# Mutating a nanobody against NusG

Our target was the antitermination factor NusG from Turneriella parva.

Target sequence: MATLAWYAVYTRPRSEKKLAEGLQKLGIEHYLPLLRTRKKWSDRYKWVEEPVFASYLFVHIEFEHDALRVLKLPQAVYFVSTEGAPTVIEAGALELLRLAVDNYAESLVIRDTSALAAGETVRIKDGPFAGKEAVIERIQGKTLVVVAFPALNKSVQVEVAVGQICKS

Starting nanobody, numbered sequentially like the target: EVQLVESGGGLVQTGDSLRLSCAASGSLSSSYSMAWFRQAPGKQRELVARVNSLGITYYADFAKVRFTISRDTAKQTVYLQMSSLRPEDTAVYYCAVYSDFREYWGQGTQVTVSS

A model of the two together, with the target as the first chain:
């Protein structure tokens, strides 16, 4: 069945934006999460946007028909796979990631881990995540929304206000 | 909240043309894509055509010659022009919209092609 799904593509080093440009020209929907950072450059500061996950971006494709079109781009190395099959990335996880990047950049922490998020799944009542179900972890008095990407050995966490959580 | 309404289906004869429409209500991102799928009785749903936010299209092999997908961004509407219809095109045709990592589906519109 021809169904579009999200996959992760591993890119050549520092080629994520170029791959995104190539995907755009092919008309392939994609997501490259970026964070704005200030880099010190000689005697001044410069704002740059850098990938949240170095050497990864996500594509929305029908794998059997589109995978070779993606891999023909020079910057694409391989599709992230689990047990020999390309790994489907949950669209809900990508939605939470975009919300985290767009609204919580200053508290966003990226962790190297293959573990699934271990906390409680709750529906969030208020704030940028309102209406979404997300995993919440409480650590050292902080309440964190955690989004896991085990196939990339990454997770992302951001701090949220306790009052934004709805008990299920 | 996005809702999709398909229209334009019906009963036609072999060789006829038919134009399907699908209008999306609600807010979509500036960069959404749209597709047509179909499902014949006893068969799996299959892609007919898709069009991205740049107007770039993709067609299934059976659709390449006889079907044309197009979109009207201002109306948030996608069309499927079907020509030279055959009995094997008989199916429920579904509209899909992809926006902000979400997919939305219409209820479907029946197309029946008699011999």
């Amino acid at each position: 069945m021809a169904t579009l799904a999200w996959y992760a593509v591993y890119t050549r080093p520092r080629s994520e934006k170029k791959l995104a440009e190539g995907l755009q020209k092919l008309g392939i929907e994609h997501y490259l999460p970026l964070l704005r950072t200030r880099k010190k450059w000689s005697d001044r500061y410069k704002w740059v946007e850098e990938p949240v996950f170095a050497s990864y971006l996500f594509v929305h494709i029908e794998f059997e028909h589109d995978a070779l079109r993606v891999l023909k781009l020079p910057q694409a190395v391989y599709f992230v796979s689990t047990e020999g099959a390309p790994t489907v990335i949950e669209a809900g996880a990508l939605e939470l990631l975009r919300l985290a990047v767009d609204n919580y950049a200053e508290s966003l922490v990226i962790r190297d881990t293959s573990a699934l998020a271990a906390g409680e799944t709750v529906r969030i009542k208020d704030g940028p995540f309102a209406g979404k179900e997300a995993v919440i972890e409480r650590i050292q008095g902080k309440t964190l929304v955690v989004v896991a990407f085990p196939a990339l050995n990454k997770s992302v966490q951001v701090e949220v206000a306790v009052g934004q959580i709805c008990k299920s | 909240e996005v809702q999709l309404v398909e229209s334009g289906g019906g009963l036609v004869q072999t060789g006829d043309s038919l134009r399907l429409s699908c209008a999306a209500s609600g807010s979509l991102s500036s960069s959404y894509s749209m597709a047509w799928f179909r499902q014949a009785p006893g068969k799996q749903r299959e892609l007919v055509a898709r069009v991205n936010s740049l107007g770039i299209t993709y067609y299934a092999d059976f659709a390449k010659v006889r079907f044309t997908i197009s979109r009207d961004t201002a109306k948030q509407t996608v069309y499927l022009q079907m020509s030279s219809l055959r009995p094997e095109d008989t199916a429920v045709y579904y509209c899909a919209v992809y926006s902000d990592f979400r997919e939305y589906w219409g209820q479907g519109t029946q197309v029946t092609v008699s011999s």

None of these binders was ever made or tested, so every structure and every effect on binding is a prediction.

## Trial 1: R102K

We began in CDR3, where the binder's Arg102 formed a salt bridge with the target's Glu95 and lay near the like charge of its Lys132. Given R102K, the variant was expected to bind about as well as the template, our best design so far.

Lysine kept both the salt bridge and the awkward neighbor, so either positive side chain seemed to serve. We kept arginine.

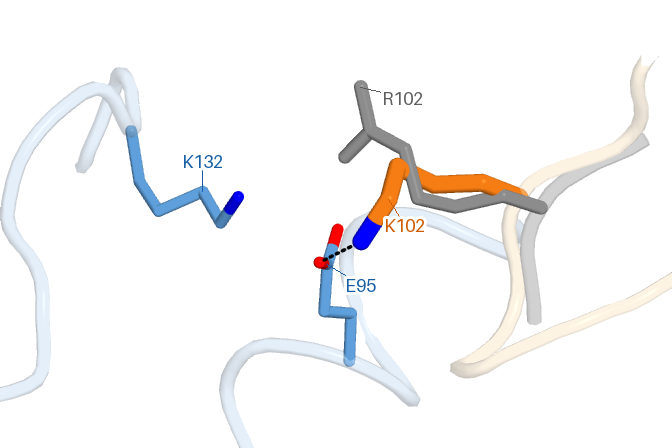
R102K beside the target's Glu95 and Lys132, with the old side chain gray, the new one orange and target residues blue. In every panel, a dashed line is a polar contact in that particular model; the description keeps to bonds found in a majority of the models.

## Trial 2: R50A

Next came Arg50 in CDR2, which rested against the target's Leu4 and paired with its Asp66. The predicted effect of R50A on binding was unfavorable.

The variant had no reliable pose from which to read contacts. Presumably alanine gave up both things arginine offered, a long stem for packing and a charged tip. Arg50 stayed.

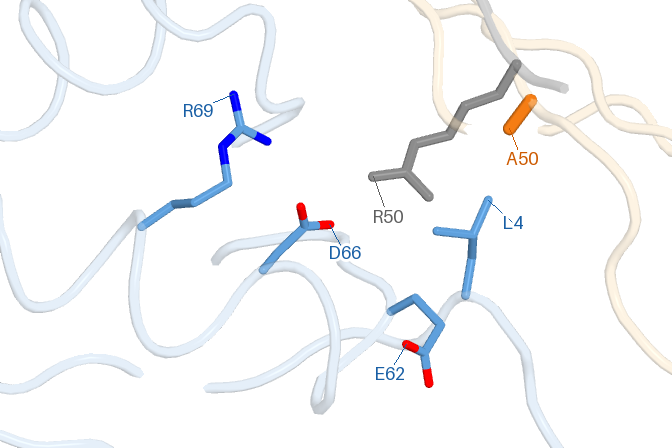
R50A with the target's Leu4, Glu62, Asp66 and Arg69.

## Trial 3: S31R

Over in CDR1, the binder's Ser31 only grazed the target's Glu29. Our model estimated that S31R left binding essentially unchanged.

You might have pictured a salt bridge to that glutamate, but the arginine found no lasting partner, which probably explains why it added nothing. The template stood.

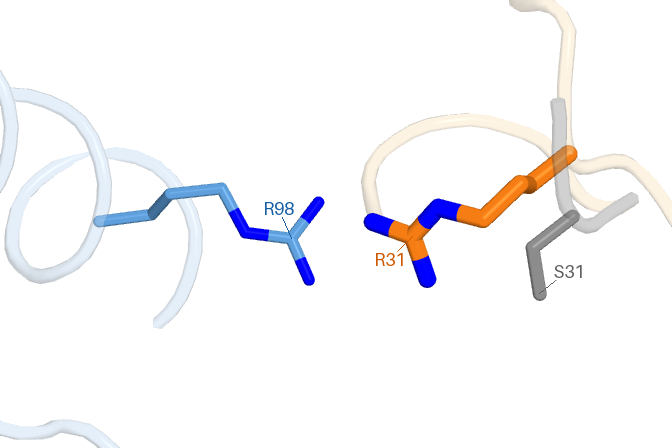
R31 of the S31R variant and the serine it replaced, with the target's Arg98.

## Trial 4: Y98G

The binder's Tyr98, in CDR3, lay against the target's Leu4 and His60. When Y98G was introduced, predicted binding declined.

Glycine merely brushed Glu29 and His60, and contacts shifted elsewhere. The binder's Ser33 gained a hydrogen bond to Glu29, while its Phe37 and the backbone of its Arg45 met the target's Ala2. Arg50 left Leu4, and Arg102 moved away from Lys132. Those changes apparently could not make up for the ring's packing, so we kept tyrosine.

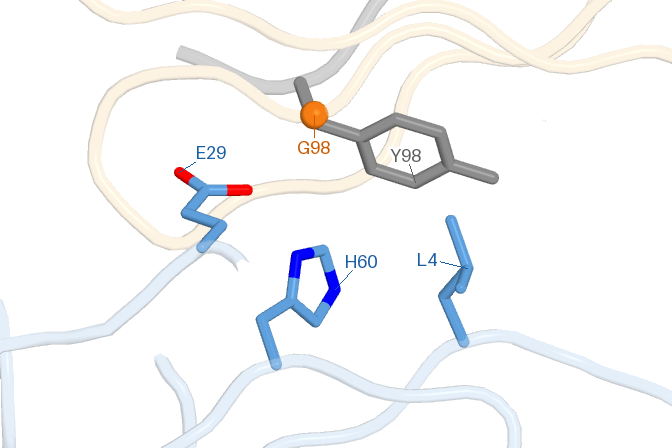
Y98G with the target's Leu4, Glu29 and His60.

## Trial 5: F101Q

Further along CDR3, Phe101 nestled among the target's Trp6, Tyr31, Ala91, Leu94, Glu95 and Arg98. Given F101Q, the variant was expected to fall far short of the template in binding.

No trustworthy pose emerged. Aromatic rings, aliphatic groups and the stems of charged residues lined this pocket, and a flexible, polar amide was probably a poor substitute for a flat hydrophobic ring.

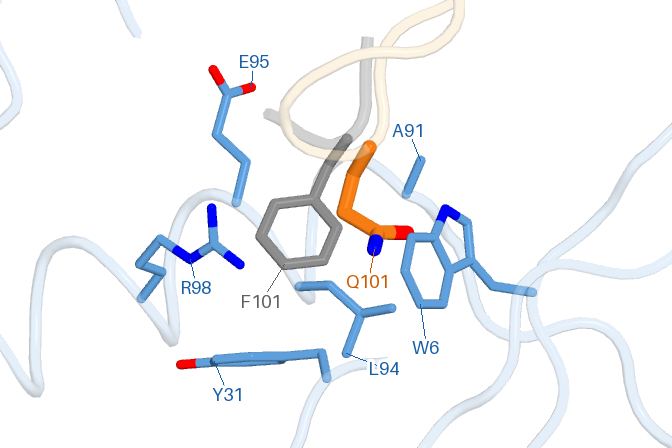
F101Q laid onto the earlier design's pose, among the target's Trp6, Tyr31, Ala91, Leu94, Glu95 and Arg98.

## Trial 6: F101R

The template still had Phe101 in that pocket, touching Glu95 and Arg98 at the target's helix. For F101R, the computed effect on binding was strongly unfavorable.

Again the model could not place the binder with confidence. Arginine might in principle have reached Glu95, but it likely brought charge into a greasy hollow beside the target's own Arg98.

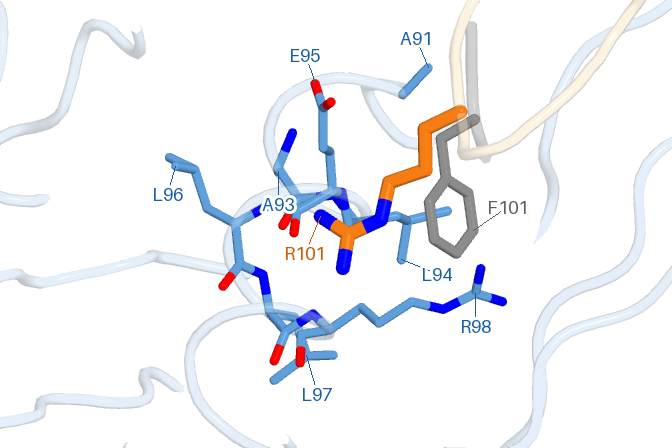
F101R laid onto the earlier design's pose, near target residues including Ala91, Leu94, Glu95 and Arg98.

## Trial 7: F101G

What about removing the side chain of Phe101, which spanned from the target's Trp6 to its Leu94? Our model estimated that F101G sharply diminished binding.

This pose was uncertain too. Glycine added neither a polar group nor a charge, so the simplest explanation for all three substitutions was the loss of the ring itself. Phe101 remained.

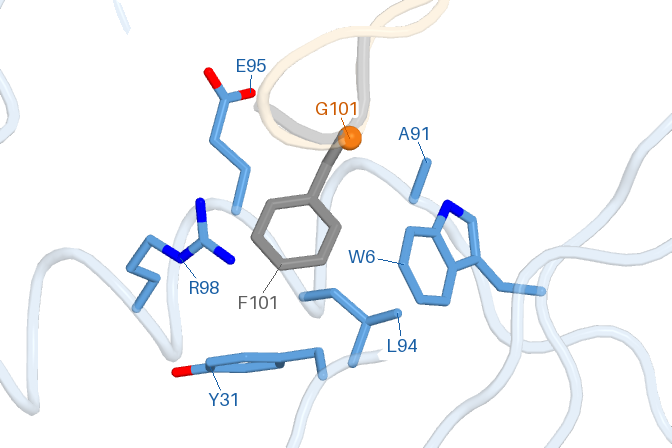
F101G laid onto the earlier design's pose, with the target's Trp6, Tyr31, Ala91, Leu94, Glu95 and Arg98.

## Trial 8: S31L

We returned to the binder's Ser31 and its faint touch on the target's Glu29. With S31L in the template, predicted binding improved.

Leucine packed against the target's Gln24 and Glu29. Even polar residues have carbon stems, and a branched hydrophobic group seemed able to settle on them where serine was too short and arginine never held still. This variant became the template.

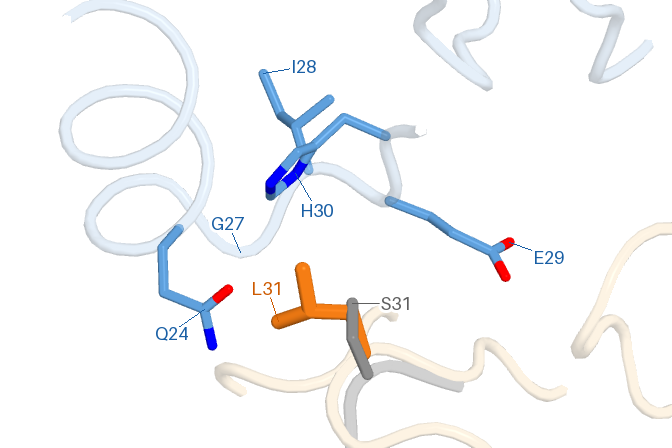
S31L, with the old binder laid onto the new pose, beside the target's Gln24, Gly27, Ile28, Glu29 and His30.

## Trial 9: Y58N

Tyr58 in CDR2 had leaned on the target's His65 at the start, but in the current template it just skimmed Glu62. Given Y58N, the variant was expected to surpass the template in binding.

Asparagine formed a hydrogen bond to Glu62 and packed on His65. A short amide apparently fitted this polar patch better than a bulky ring. We carried Y58N forward alongside S31L.

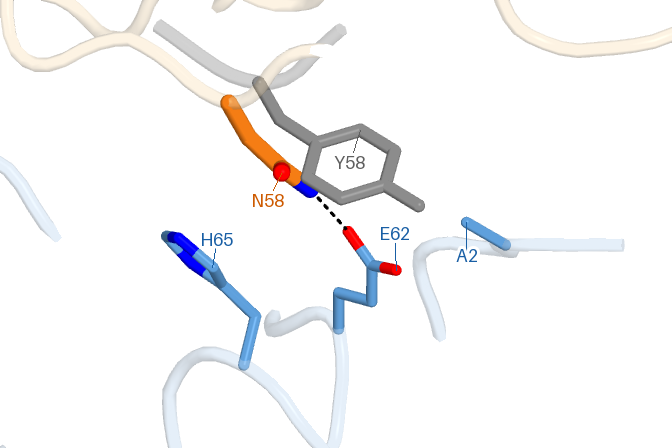
Y58N with the target's Ala2, Glu62 and His65.

## Trial 10: S99A

Back in CDR3, Ser99 made only glancing contact with the target's Glu29. The modelled effect of S99A on binding was highly unfavorable.

Alanine had no steady contact, and the binder's Ser29, in CDR1, lost its hydrogen bond to Glu29. Perhaps the hydroxyl of Ser99 helped organize the loops, but the contacts hardly explained so large a drop. We kept serine.

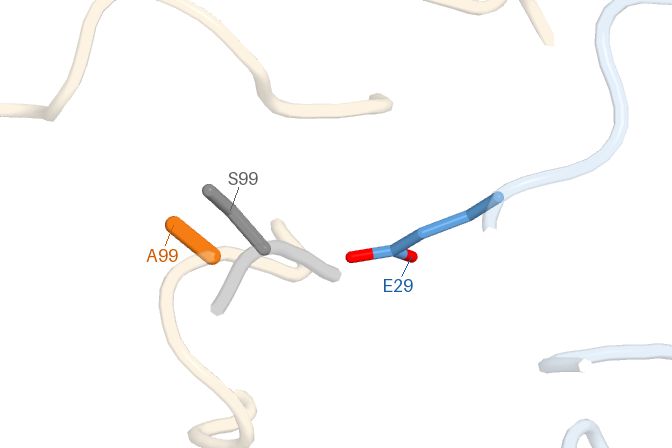
S99A beside the target's Glu29.

## Trial 11: L54V

By this point Leu54 in CDR2 sat against the target's Leu26 and Gly27. Our model estimated that L54V boosted binding.

Valine touched only Gly27, yet new packing appeared elsewhere: the binder's Ile56 reached the target's Arg69, and its framework Arg45 reached Met1. The shorter side chain may have let the nanobody seat itself more snugly. L54V joined the template.

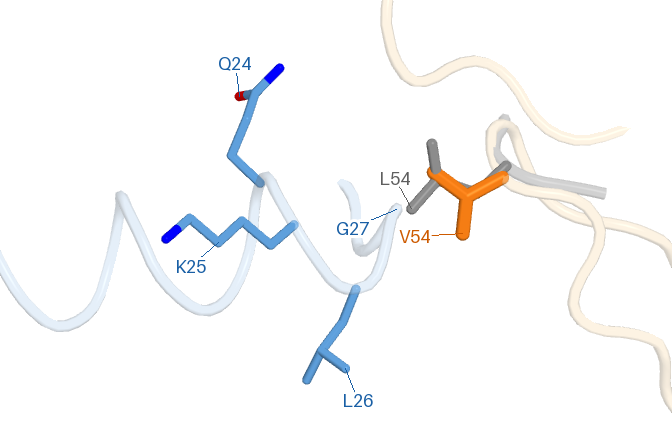
L54V with the target's Gln24, Lys25, Leu26 and Gly27.

## Trial 12: D100L

Asp100 in CDR3 had mixed company. It formed a salt bridge with the target's Arg98 and a backbone hydrogen bond to Glu29, whose negative charge was also close. When D100L was introduced, predicted binding held roughly steady.

Leucine kept that backbone bond, added one to the target's Trp6, and packed on Trp6, Glu29 and Arg98. Both the salt bridge and the repulsion vanished, as did the binder's Arg45 contact with Met1. Gains and losses plausibly cancelled, and aspartate stayed.

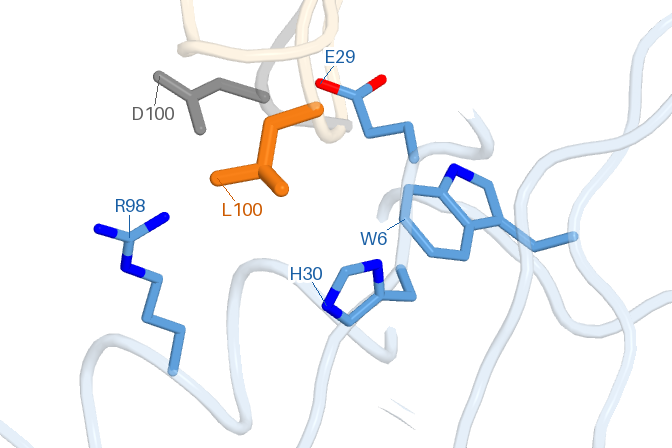
D100L with the target's Trp6, Glu29, His30 and Arg98.

## Trial 13: S53N

Ser53 in CDR2 scarcely met the target's Gly27. Given S53N, the variant was expected to bind less well than the template.

Asparagine made no closer contact. The binder's Arg45 and Ile56 lost their packing on Met1 and Arg69, although Asp100 escaped the charge of Glu29. The larger residue may have disturbed the seating that came with Val54. We left Ser53 in place.

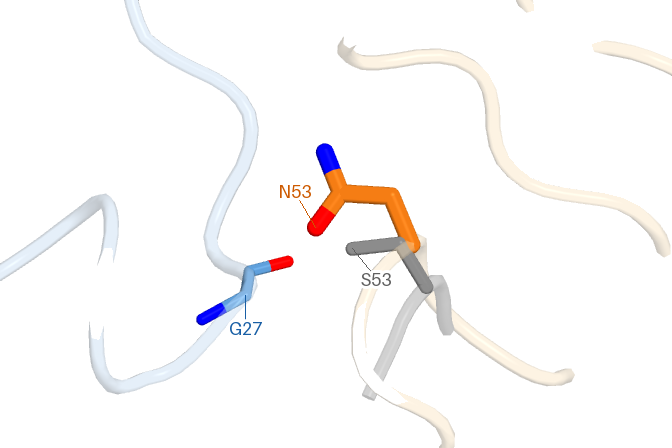
S53N beside the target's Gly27.

## Trial 14: S33M

In CDR1, Ser33 lightly touched the target's Leu4. For S33M, the predicted effect on binding was unfavorable.

Methionine did pack on Leu4, so the contacts offered no clear explanation. Crowding was one possibility, since the binder's Arg50 and Tyr98 already used that leucine. Serine was retained.

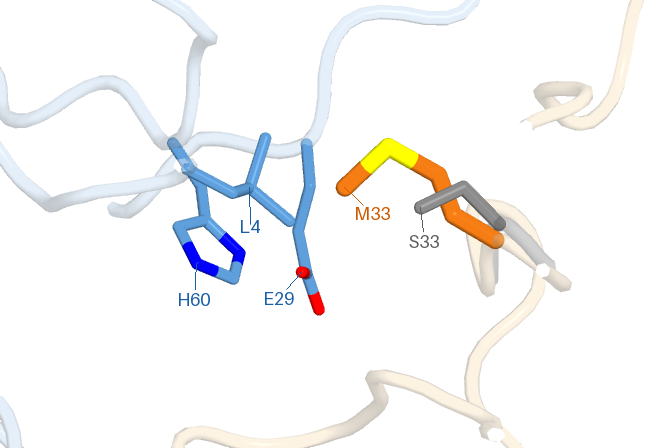
S33M with the target's Leu4, Glu29 and His60.

## Trial 15: D100G

We came back to the binder's Asp100, paired with the target's Arg98 and backbone-bonded to the like-charged Glu29. Our model estimated that D100G made little difference to binding.

Glycine kept just the backbone hydrogen bond. Aspartate, leucine and glycine all shared it, which suggested that the main chain mattered most here, with aspartate's attraction and repulsion roughly balancing. The template was unchanged.

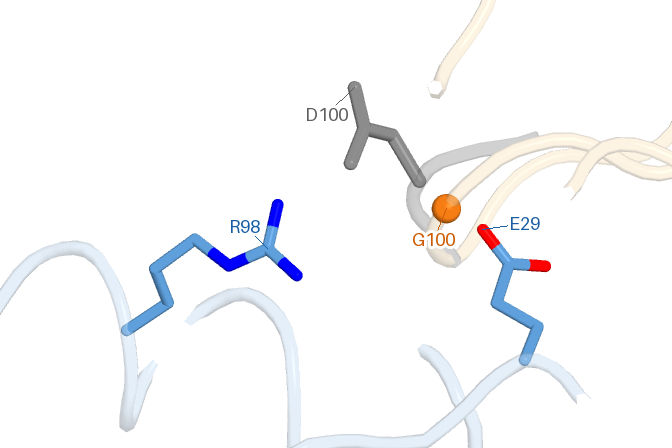
D100G with the target's Glu29 and Arg98.

## The design with S31L, Y58N and L54V

The best design carried these three mutations. It had a confidently modelled interface and was predicted to bind far better than the starting nanobody.

Final sequence: EVQLVESGGGLVQTGDSLRLSCAASGSLSSLYSMAWFRQAPGKQRELVARVNSVGITNYADFAKVRFTISRDTAKQTVYLQMSSLRPEDTAVYYCAVYSDFREYWGQGTQVTVSS

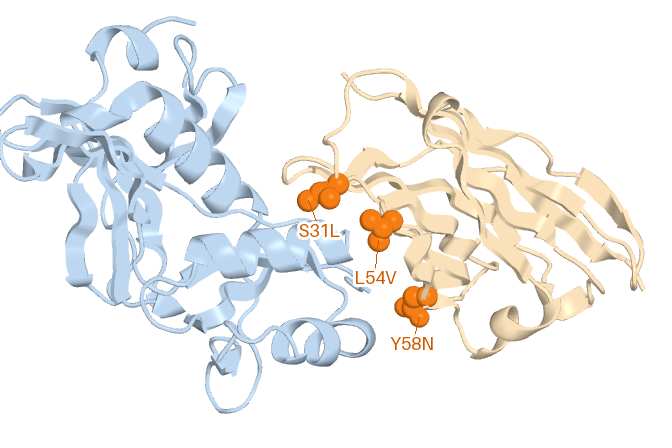
The final complex, with the target pale blue, the binder pale orange and the side chains that differ from the start as orange spheres.

So what did this target want? Above all, the predictions favored a hydrophobic ring at binder position 101, in the pocket by the target's Trp6, Tyr31 and Leu94. They also favored Tyr98 against Leu4 and His60, and the long, positive Arg50 across Leu4 to Glu62 and Asp66.

Around that core, they preferred leucine at 31 against Gln24 and Glu29, compact valine at 54 by Gly27, and a short hydrogen-bonding amide at 58 for Glu62. Position 102 accepted either arginine or lysine opposite Glu95, and position 100 tolerated very different side chains while its backbone held Glu29.

The predictions argued against stripping the side chains at 50, 98 or 101, putting polar or charged groups at 101, enlarging Ser33 or Ser53, and removing the hydroxyl of Ser99. Those serines hardly touched the target, yet replacing each one weakened predicted binding.